Student: The target is a RidA family protein from Streptomyces: MTSEAVRRVQSGSPWEESFGFARAVAAGDHVVVAGTTAFKGDVLYGDGDPYEQTKVAFTTALEAIGEFGLGIESVTRTRVHLAHSRDVDAVGRAHKELFDAVRPVTTLLVVQGFMDSRVLVSVELEAFRGQ

The starting antibody Fv, numbered sequentially along each chain, is: VH: EVQLQESGPSLVKPSQTLSLTCSVTGDSIKYLEWSWIRKFPGNKLEYMGYIWIADITYYHPSLKSRISITRDTSKNQYYLQLNSVTTEDTATYYCARGGLDYWGQGTSVTVSS VL: DIVLTQSPATLSVTPGDSVSLSCRASQSVSYALHWYQQKSHESPRLLIKYADTLLSGIPSRFSGSGSGTDFTLSINSVETEDFGMYFCQQSYDTPLTFGGGTKLEIK

This is the structural model for those sequences.
């Protein structure tokens, strides 16, 4: 029972293999998604565009919770890391357009940067399988 | 290579519905927002709206009562419907990808009796 | 609505000249200001995102600057293919709006 309560999803990213982590993990009713950027395979969507990168990154993270049968209405927390403080309004607009009807709790931080200098935004989300 | 192409009628009578199609190749319409923009005579551009994931839409407030943007991801197409047109809707209509980095060729629409 | 005012309306120059085009917003748009070129019978072409980020494939003679309410597009040493209309656009707040354009024409 407890071993079946923890399920893991991989997305084929080399980082997942190299660093030994999963795209998403469901532990009972609680689902968490790893840090996610606007990369789809080798292609970065929204180069130079923090608004577009935020939208693509969250789209990818939402697809990951979809593997566990959850949708956007199940999202309880988002975390947003941005490389440049000047991008906060663009990132905020993207977040509001996506989550205004759901209203998860949110942490937004400006960070030193990411492994690829073209990445402006990385996101995480948590979801809960509720009634 | 991402390409967008508008199609639809070039002439629409007042009070009718304008319907346009944007056909997209080289990218999936599932992941970004996809927009409609129009250019009026006299070089005025207006951002009309977009469609995005989970069919989330944004519409320009002045158009909100008569605009609809929809998509069919299986055909990789998205659509503009503008109801109750008047001569003031005469414009060149463009479809465009997310950050407006790729645009269609544009299609000229005249609203006239 | 955020109004973007572009000036001058028309700018007549000789190839080789350096020029600056102005876009002023009615309220702060932070860095969310973008520049497009549109030549006769063509679609708009995005040149610069977020005030100063040059799109891949755009010649380095184009540059952008500014934040808040005042923005500038600069062309160093205008070439014959640069003549046409230039529009600014803000994405800070809805409705998303464009400026009225500046026509860059040969003297």
């Amino acid at each position: 029972m407890t071993s079946e309560a923890v399920r893991r999803v991989q997305s084929g990213s080399p980082w997942e293999e190299s660093f030994g982590f999963a795209r998403a993990v469901a532990a009972g009713d609680h689902v968490v998604v790893a840090g996610t950027t606007a990369f789809k395979g080798d292609v970065l969507y929204g180069d130079g565009d923090p608004y577009e990168q935020t939208k693509v990154a969250f789209t990818t993270a939402l697809e990951a919770i979809g593997e566990f049968g959850l949708g956007i209405e199940s999202v309880t927390r988002t975390r947003v890391h941005l490389a440049h403080s000047r991008d906060v309004d663009a990132v905020g607009r993207a977040h509001k357009e996506l989550f205004d009807a759901v209203r998860p709790v949110t942490t937004l931080l400006v960070v030193q940067g990411f492994m690829d200098s073209r990445v402006l935004v990385s996101v995480e989300l948590e979801a809960f399988r509720g009634q | 290579e991402v390409q967008l192409q508008e199609s639809g009628p070039s002439l629409v009578k007042p009070s009718q519905t304008l319907s346009l199609t944007c056909s997209v190749t080289g990218d999936s319409i599932k992941y970004l927002e996809w927009s409609w923009i129009r250019k009026f005579p006299g070089n005025k551009l207006e951002y009309m709206g977009y469609i995005w994931i989970a069919d989330i839409t944004y519409y320009h407030p002045s158009l909100k009562s008569r605009i609809s943007i929809t998509r069919d991801t299986s055909k990789n197409q998205y659509y503009l419907q503008l109801n109750s047109v008047t001569t003031e809707d005469t414009a060149t209509y463009y479809c465009a990808r997310g950050g407006l980095d790729y645009w269609g060729q544009g299609t000229s629409v005249t609203v006239s009796s | 609505d955020i109004v973007l005012t572009q000036s001058p309306a028309t700018l007549s120059v000789t190839p080789g000249d350096s020029v600056s085009l102005s876009c002023r917003a009615s309220q702060s748009v932070s860095y969310a200001l973008h520049w497009y070129q549109q030549k006769s019978h063509e679609s708009p072409r995005l040149l610069i995102k977020y005030a100063d980020t040059l799109l891949s494939g755009i010649p380095s003679r184009f540059s952008g600057s500014g934040s808040g309410t005042d923005f500038t597009l600069s062309i160093n040493s205008v070439e014959t293919e640069d003549f046409g209309m230039y529009f600014c656009q803000q994405s800070y707040d809805t409705p998303l709006t464009f400026g009225g354009g500046t026509k860059l024409e040969i003297k």

Tutor: Structures and outcomes here are computed rather than measured, with each change in binding reflecting how a structure prediction model rates that variant's interface.

Student: What happens in the first round, with VL Y31D + VL D52Y?

Tutor: Predicted affinity is far lower. In the starting design, VL Y31 lies against target R86 while VL D52 forms a salt bridge with it. The variant has no reliable pose, but the ring and the charge apparently cannot just trade places.

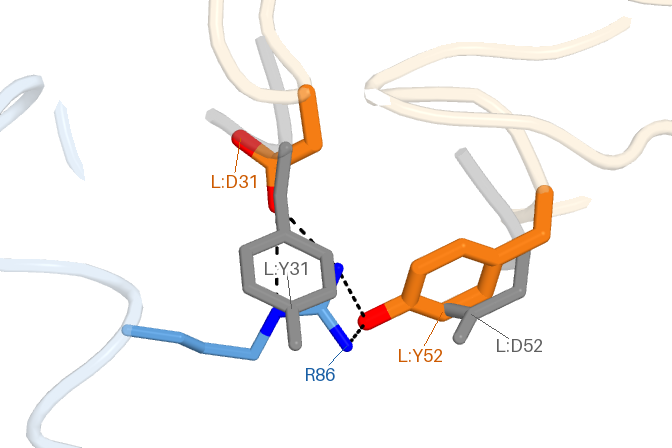
VL Y31D + VL D52Y near target R86, with old side chains gray, new ones orange and target residues blue. Throughout, dashed lines are the polar contacts of just the one model drawn; the description keeps to bonds found in a majority of the models.

Student: What about VH E33S + VL L96Y?

Tutor: It ranks far worse. VH E33 makes a salt bridge with target K55, which neutral serine cannot do, and VL L96 only grazes target R93. The new contacts are uncertain, so lost charge pairing and added bulk are both plausible causes.

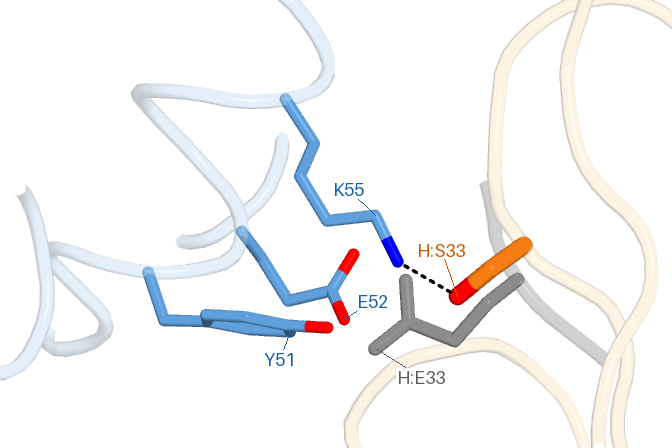
VH E33S with target Y51, E52 and K55.

Student: And VH L32R + VH W52Q + VH G99R?

Tutor: This also ranks far worse. VH L32 rests on target Y45 and V56, VH W52 covers target K55 and L98, and the VH G99 backbone hydrogen-bonds to target E52. No dependable pose emerges; polar replacements probably suit those nonpolar contacts poorly.

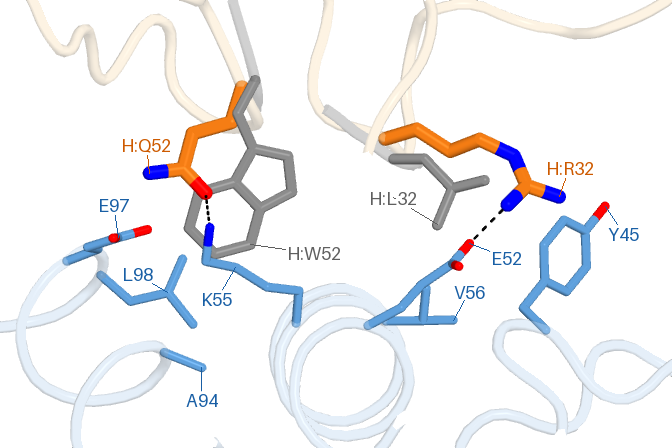
VH W52Q + VH L32R among target Y45, K55, V56 and L98.

Student: How does VH L32N + VH G99Q do?

Tutor: Predicted affinity is lower. Asparagine may match target Y45 and V56 less well than leucine, and glutamine may disturb the backbone that meets target E52. Without a trustworthy pose, both remain guesses.

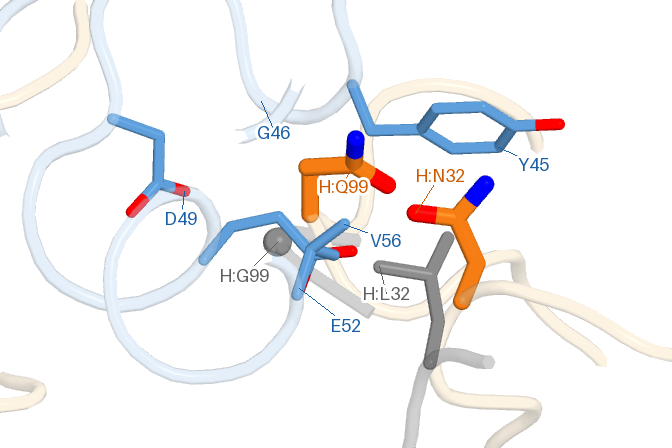
VH L32N + VH G99Q near target Y45, E52 and V56.

Student: What comes of VH A54Q + VL K49R?

Tutor: It ranks better and becomes the working design. VH A54 has no steady contact, whereas the longer glutamine reaches target I72. At framework position VL 49, arginine keeps lysine's salt bridge to target D49, adding contact with target G48 and a hydrogen bond to the target D47 backbone. Either edit could supply the gain.

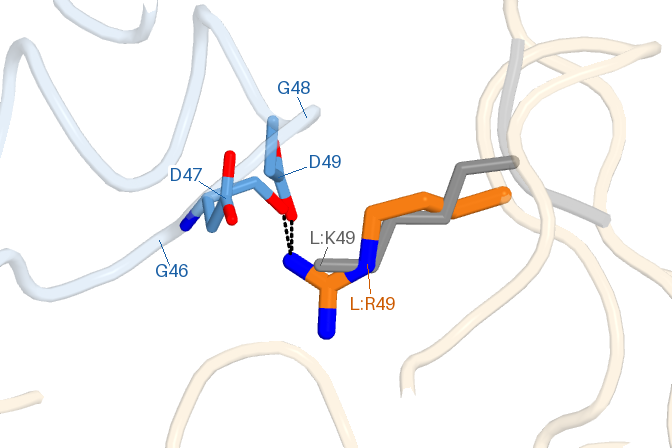
VL K49R beside target D47, G48 and D49.

Student: Next, VH G98L + VL T53K?

Tutor: Predicted affinity is much lower than the working design's. VH G98 just brushes target E52, as VL T53 does target G48 and R86. The variant cannot be placed confidently, though leucine might crowd the loop and lysine might repel target R86.

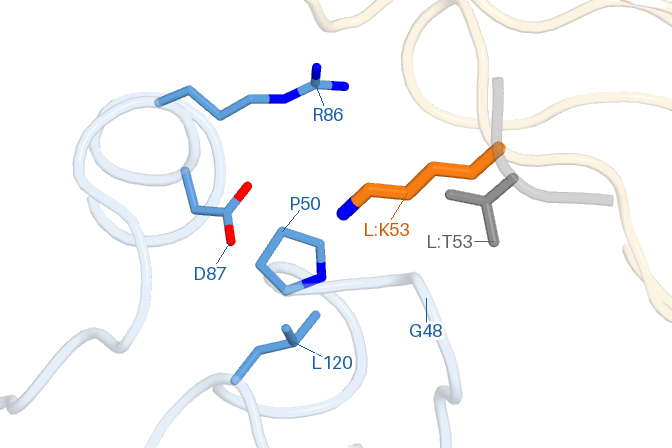
VL T53K near target G48, P50 and R86.

Student: How about VH Y50G + VL Y50N?

Tutor: That ranks far worse. VH Y50 hydrogen-bonds to target K55 and E97. VL Y50 lies across target D49, P50 and A90, hydrogen-bonding to D49 and, through its backbone, to target R86. Removing both rings probably strips away too much contact, and no convincing pose remains.

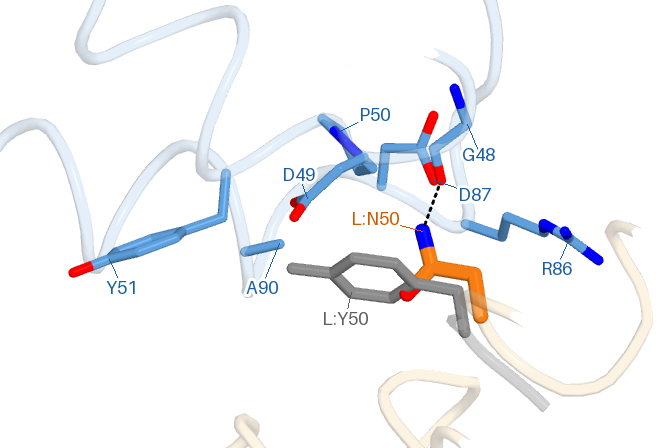
VL Y50N with target D49, P50, R86 and A90.

Student: What does VH G98L + VL R49K + VL S91R give?

Tutor: A far lower predicted affinity. Beforehand, VH G98 sits beside target E52, VL R49 pairs with target D49, and the VL S91 backbone hydrogen-bonds to target R93. The new arrangement is unresolved. VH G98L recurs from round six, making it a suspect, though it is not isolated.

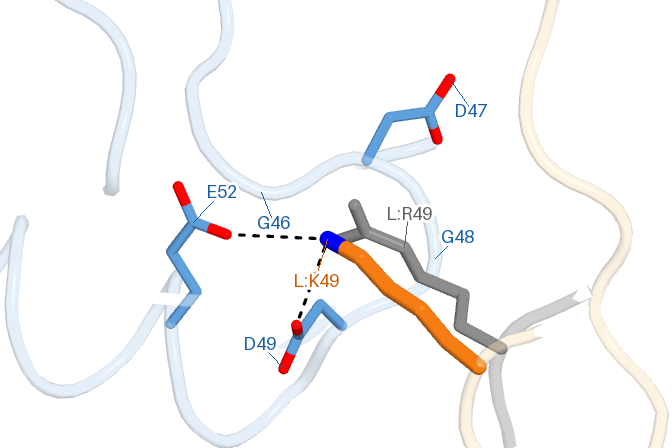
VL R49K near target D47, G48, D49 and E52.

Student: And VL S30N + VL Y92F?

Tutor: The pair ranks worse. VL S30 skims target R86 and D89, and asparagine gains a hydrogen bond to D89. At VL 92, phenylalanine rests against target D89 just as tyrosine does. These contacts don't explain the decline.

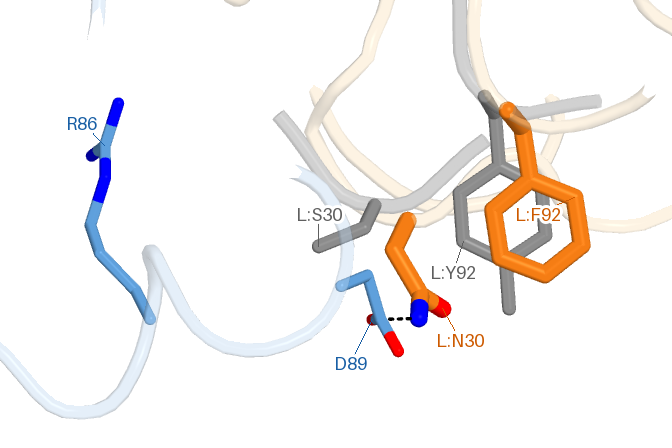
VL S30N + VL Y92F beside target R86 and D89.

Student: Where does VH E33Q + VL Y50I land?

Tutor: It ranks far worse. Glutamine keeps roughly the shape of VH E33 but lacks the charge that pairs with target K55. Isoleucine lacks the ring and hydroxyl that VL Y50 offers around target D49 and P50. Either loss could matter, and the variant's own pose is uncertain.

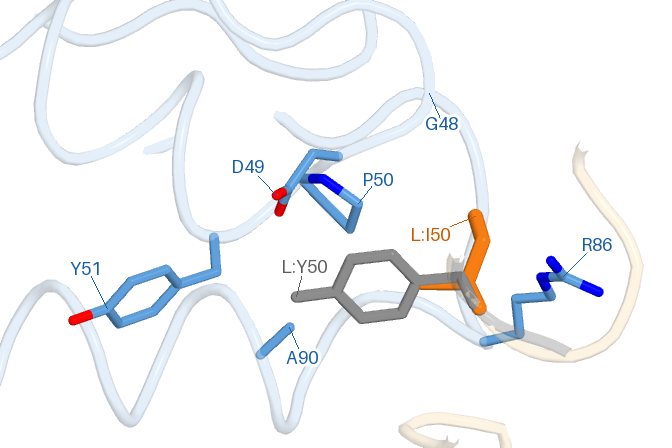
VL Y50I, laid onto the earlier design's pose, with target D49, P50, R86 and A90.

Student: What about VH D55G + VL R49K + VL L96E?

Tutor: Predicted affinity is higher, and all three edits enter the working design. Where VL L96 hardly reaches target R93, glutamate lies against it and forms a salt bridge. The restored VL K49 still pairs with target D49 but gives up arginine's contacts with target D47 and G48. VH 55 has no steady contact either way. Elsewhere, VH D27 gains packing with target Y45, while VH Y50 loses packing with target E97 and VL Y50 its hydrogen bond to target D49. The new salt bridge is the likeliest benefit, though that is an inference.

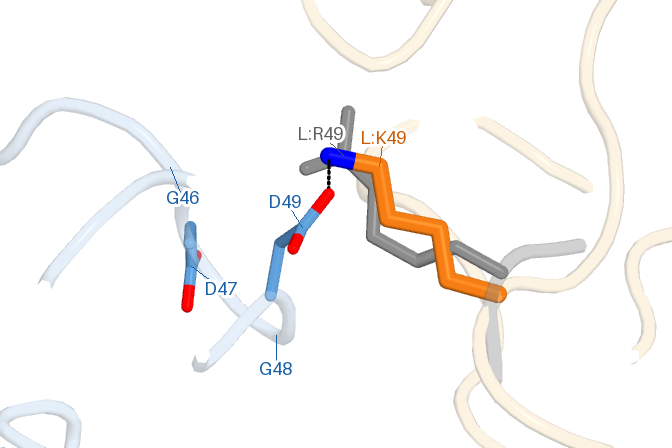
VL R49K with target G46, D47, G48 and D49.

Student: How does VH Q54A + VH G98L fare?

Tutor: Far worse in the ranking. Alanine loses the contact with target I72. Leucine presses against target E52, but VH E33 stops packing against target K55. Bulk at VH 98 may unsettle its neighbors, which would fit both earlier rounds with this leucine.

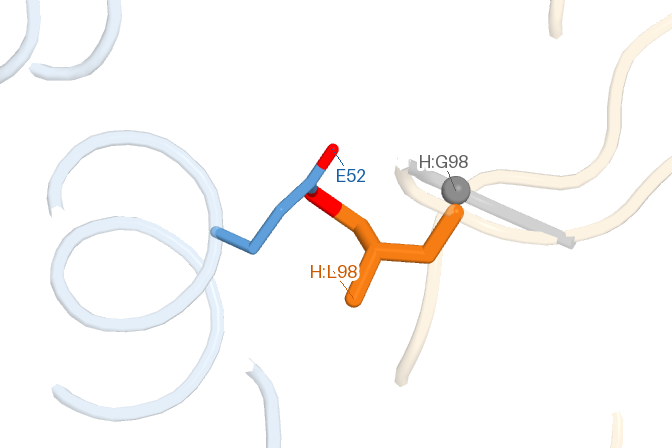
VH G98L beside target E52.

Student: And VH Y50F + VH G98N?

Tutor: Predicted affinity is lower. Lacking the hydroxyl, VH F50 touches target E97 but loses the hydrogen bonds to it and to target K55. VH N98 meets target E52, while the VH G99 backbone bond to that residue disappears. VH E33 gains contact with target Y51 but also sits near the like-charged target E97. The losses seem to outweigh the new contacts.

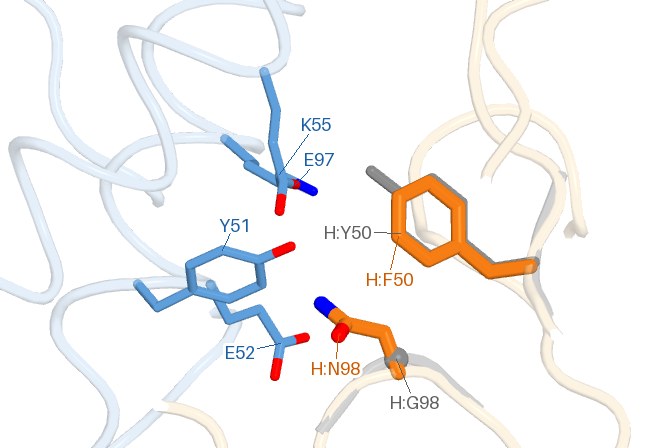
VH Y50F + VH G98N among target Y51, E52, K55 and E97.

Student: What happens with VL T53L + VL Y92W?

Tutor: It ranks much worse. Leucine settles against target G48, which threonine only grazes, and tryptophan keeps tyrosine's contact with target D89. The contacts offer no clear reason for so large a drop.

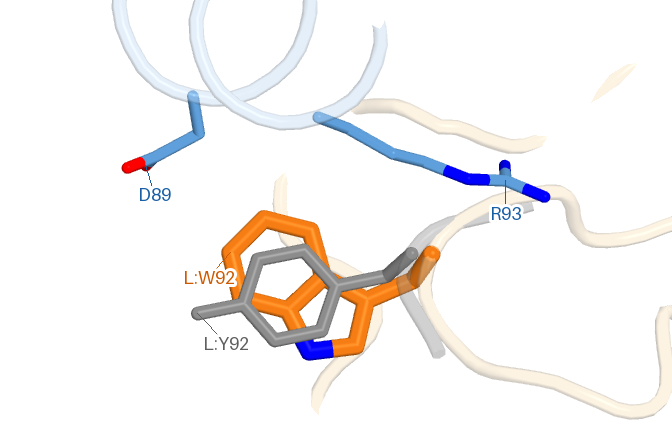
VL Y92W near target D89 and R93.

Student: How about VL S91R + VL P95T?

Tutor: This ranks better, and the working design takes both. VL R91 keeps serine's backbone hydrogen bond to target R93 and adds a salt bridge to target E52, despite lying near R93's positive charge. Neither residue at VL 95 makes steady contact, but replacing proline may relax the loop: VL T94 now hydrogen-bonds to target E97. VL Y50 also regains its bond to target D49. So an edit from the unsuccessful eighth round can fit in different company.

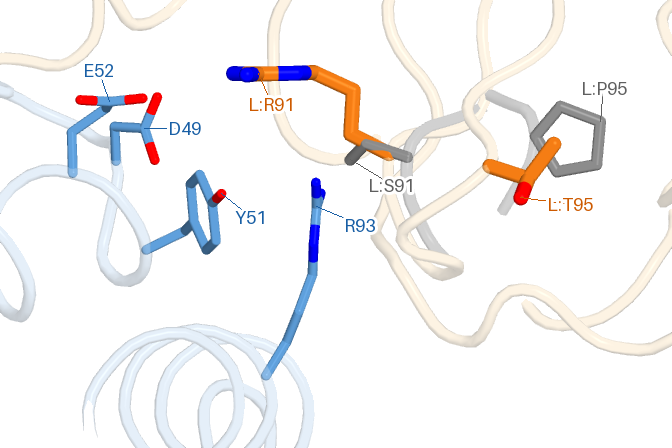
VL S91R + VL P95T with target D49, Y51, E52 and R93.

Student: And VH E33K + VL Y31W?

Tutor: Predicted affinity is far lower. VH E33 pairs with target K55 despite the nearby acidic target E52, and lysine would presumably turn that pairing into repulsion. Tryptophan also enlarges the ring that meets target R86. With no reliable pose, neither effect can be confirmed.

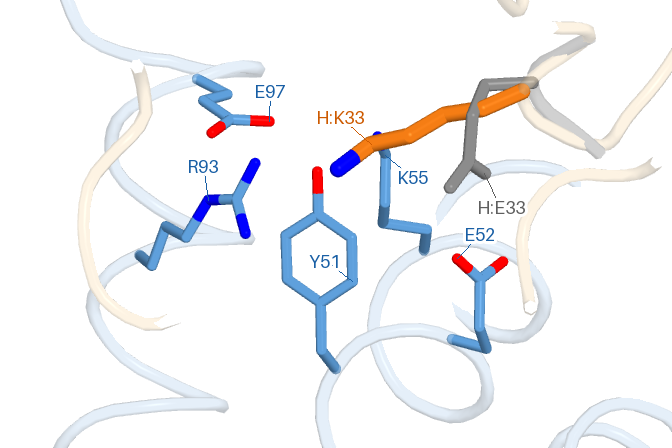
VH E33K, laid onto the earlier design's pose, near target E52, K55 and E97.

Student: Which design comes out best overall?

Tutor: The one carrying VH A54Q + VH D55G + VL S91R + VL P95T + VL L96E. It ranks far better than the start, with a moderately confident predicted interface. Its sequence is: VH: EVQLQESGPSLVKPSQTLSLTCSVTGDSIKYLEWSWIRKFPGNKLEYMGYIWIQGITYYHPSLKSRISITRDTSKNQYYLQLNSVTTEDTATYYCARGGLDYWGQGTSVTVSS VL: DIVLTQSPATLSVTPGDSVSLSCRASQSVSYALHWYQQKSHESPRLLIKYADTLLSGIPSRFSGSGSGTDFTLSINSVETEDFGMYFCQQRYDTTETFGGGTKLEIK

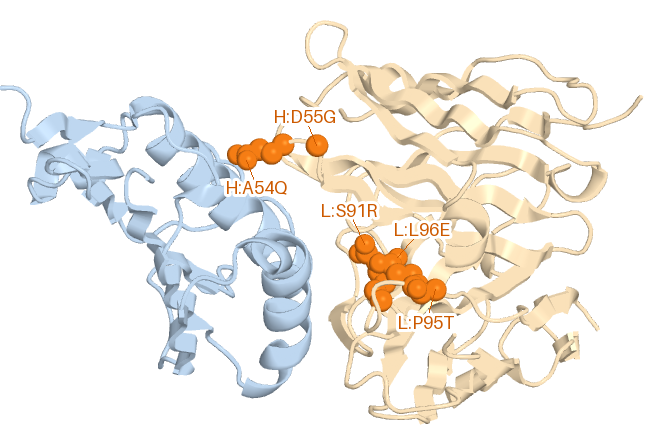
The whole final complex, target pale blue and binder pale orange, with side chains that differ from the start as orange spheres.

Student: What does this target want from a binder?

Tutor: The predictions favor matched charges: acids at VH 33, VL 52 and VL 96 for target K55, R86 and R93 respectively, arginine at VL 91 for target E52, and lysine or arginine at VL 49 beside target D49.

Around these, they favor nonpolar and aromatic packing, with VH L32 on target Y45 and V56, VH W52 on target K55 and L98, VL Y31 on target R86, VL Y50 on target P50 and A90, and VL Y92 on target D89. VH Y50 supplies a hydroxyl for target E97, and VH Q54 has the length to reach target I72.

Since every round combines edits, these individual preferences are inferred. On that evidence, the predictions argue against neutralizing or reversing VH E33, replacing the glycines at VH 98 and 99, making VH L32 polar, or exchanging the interface tyrosines, even for other aromatics.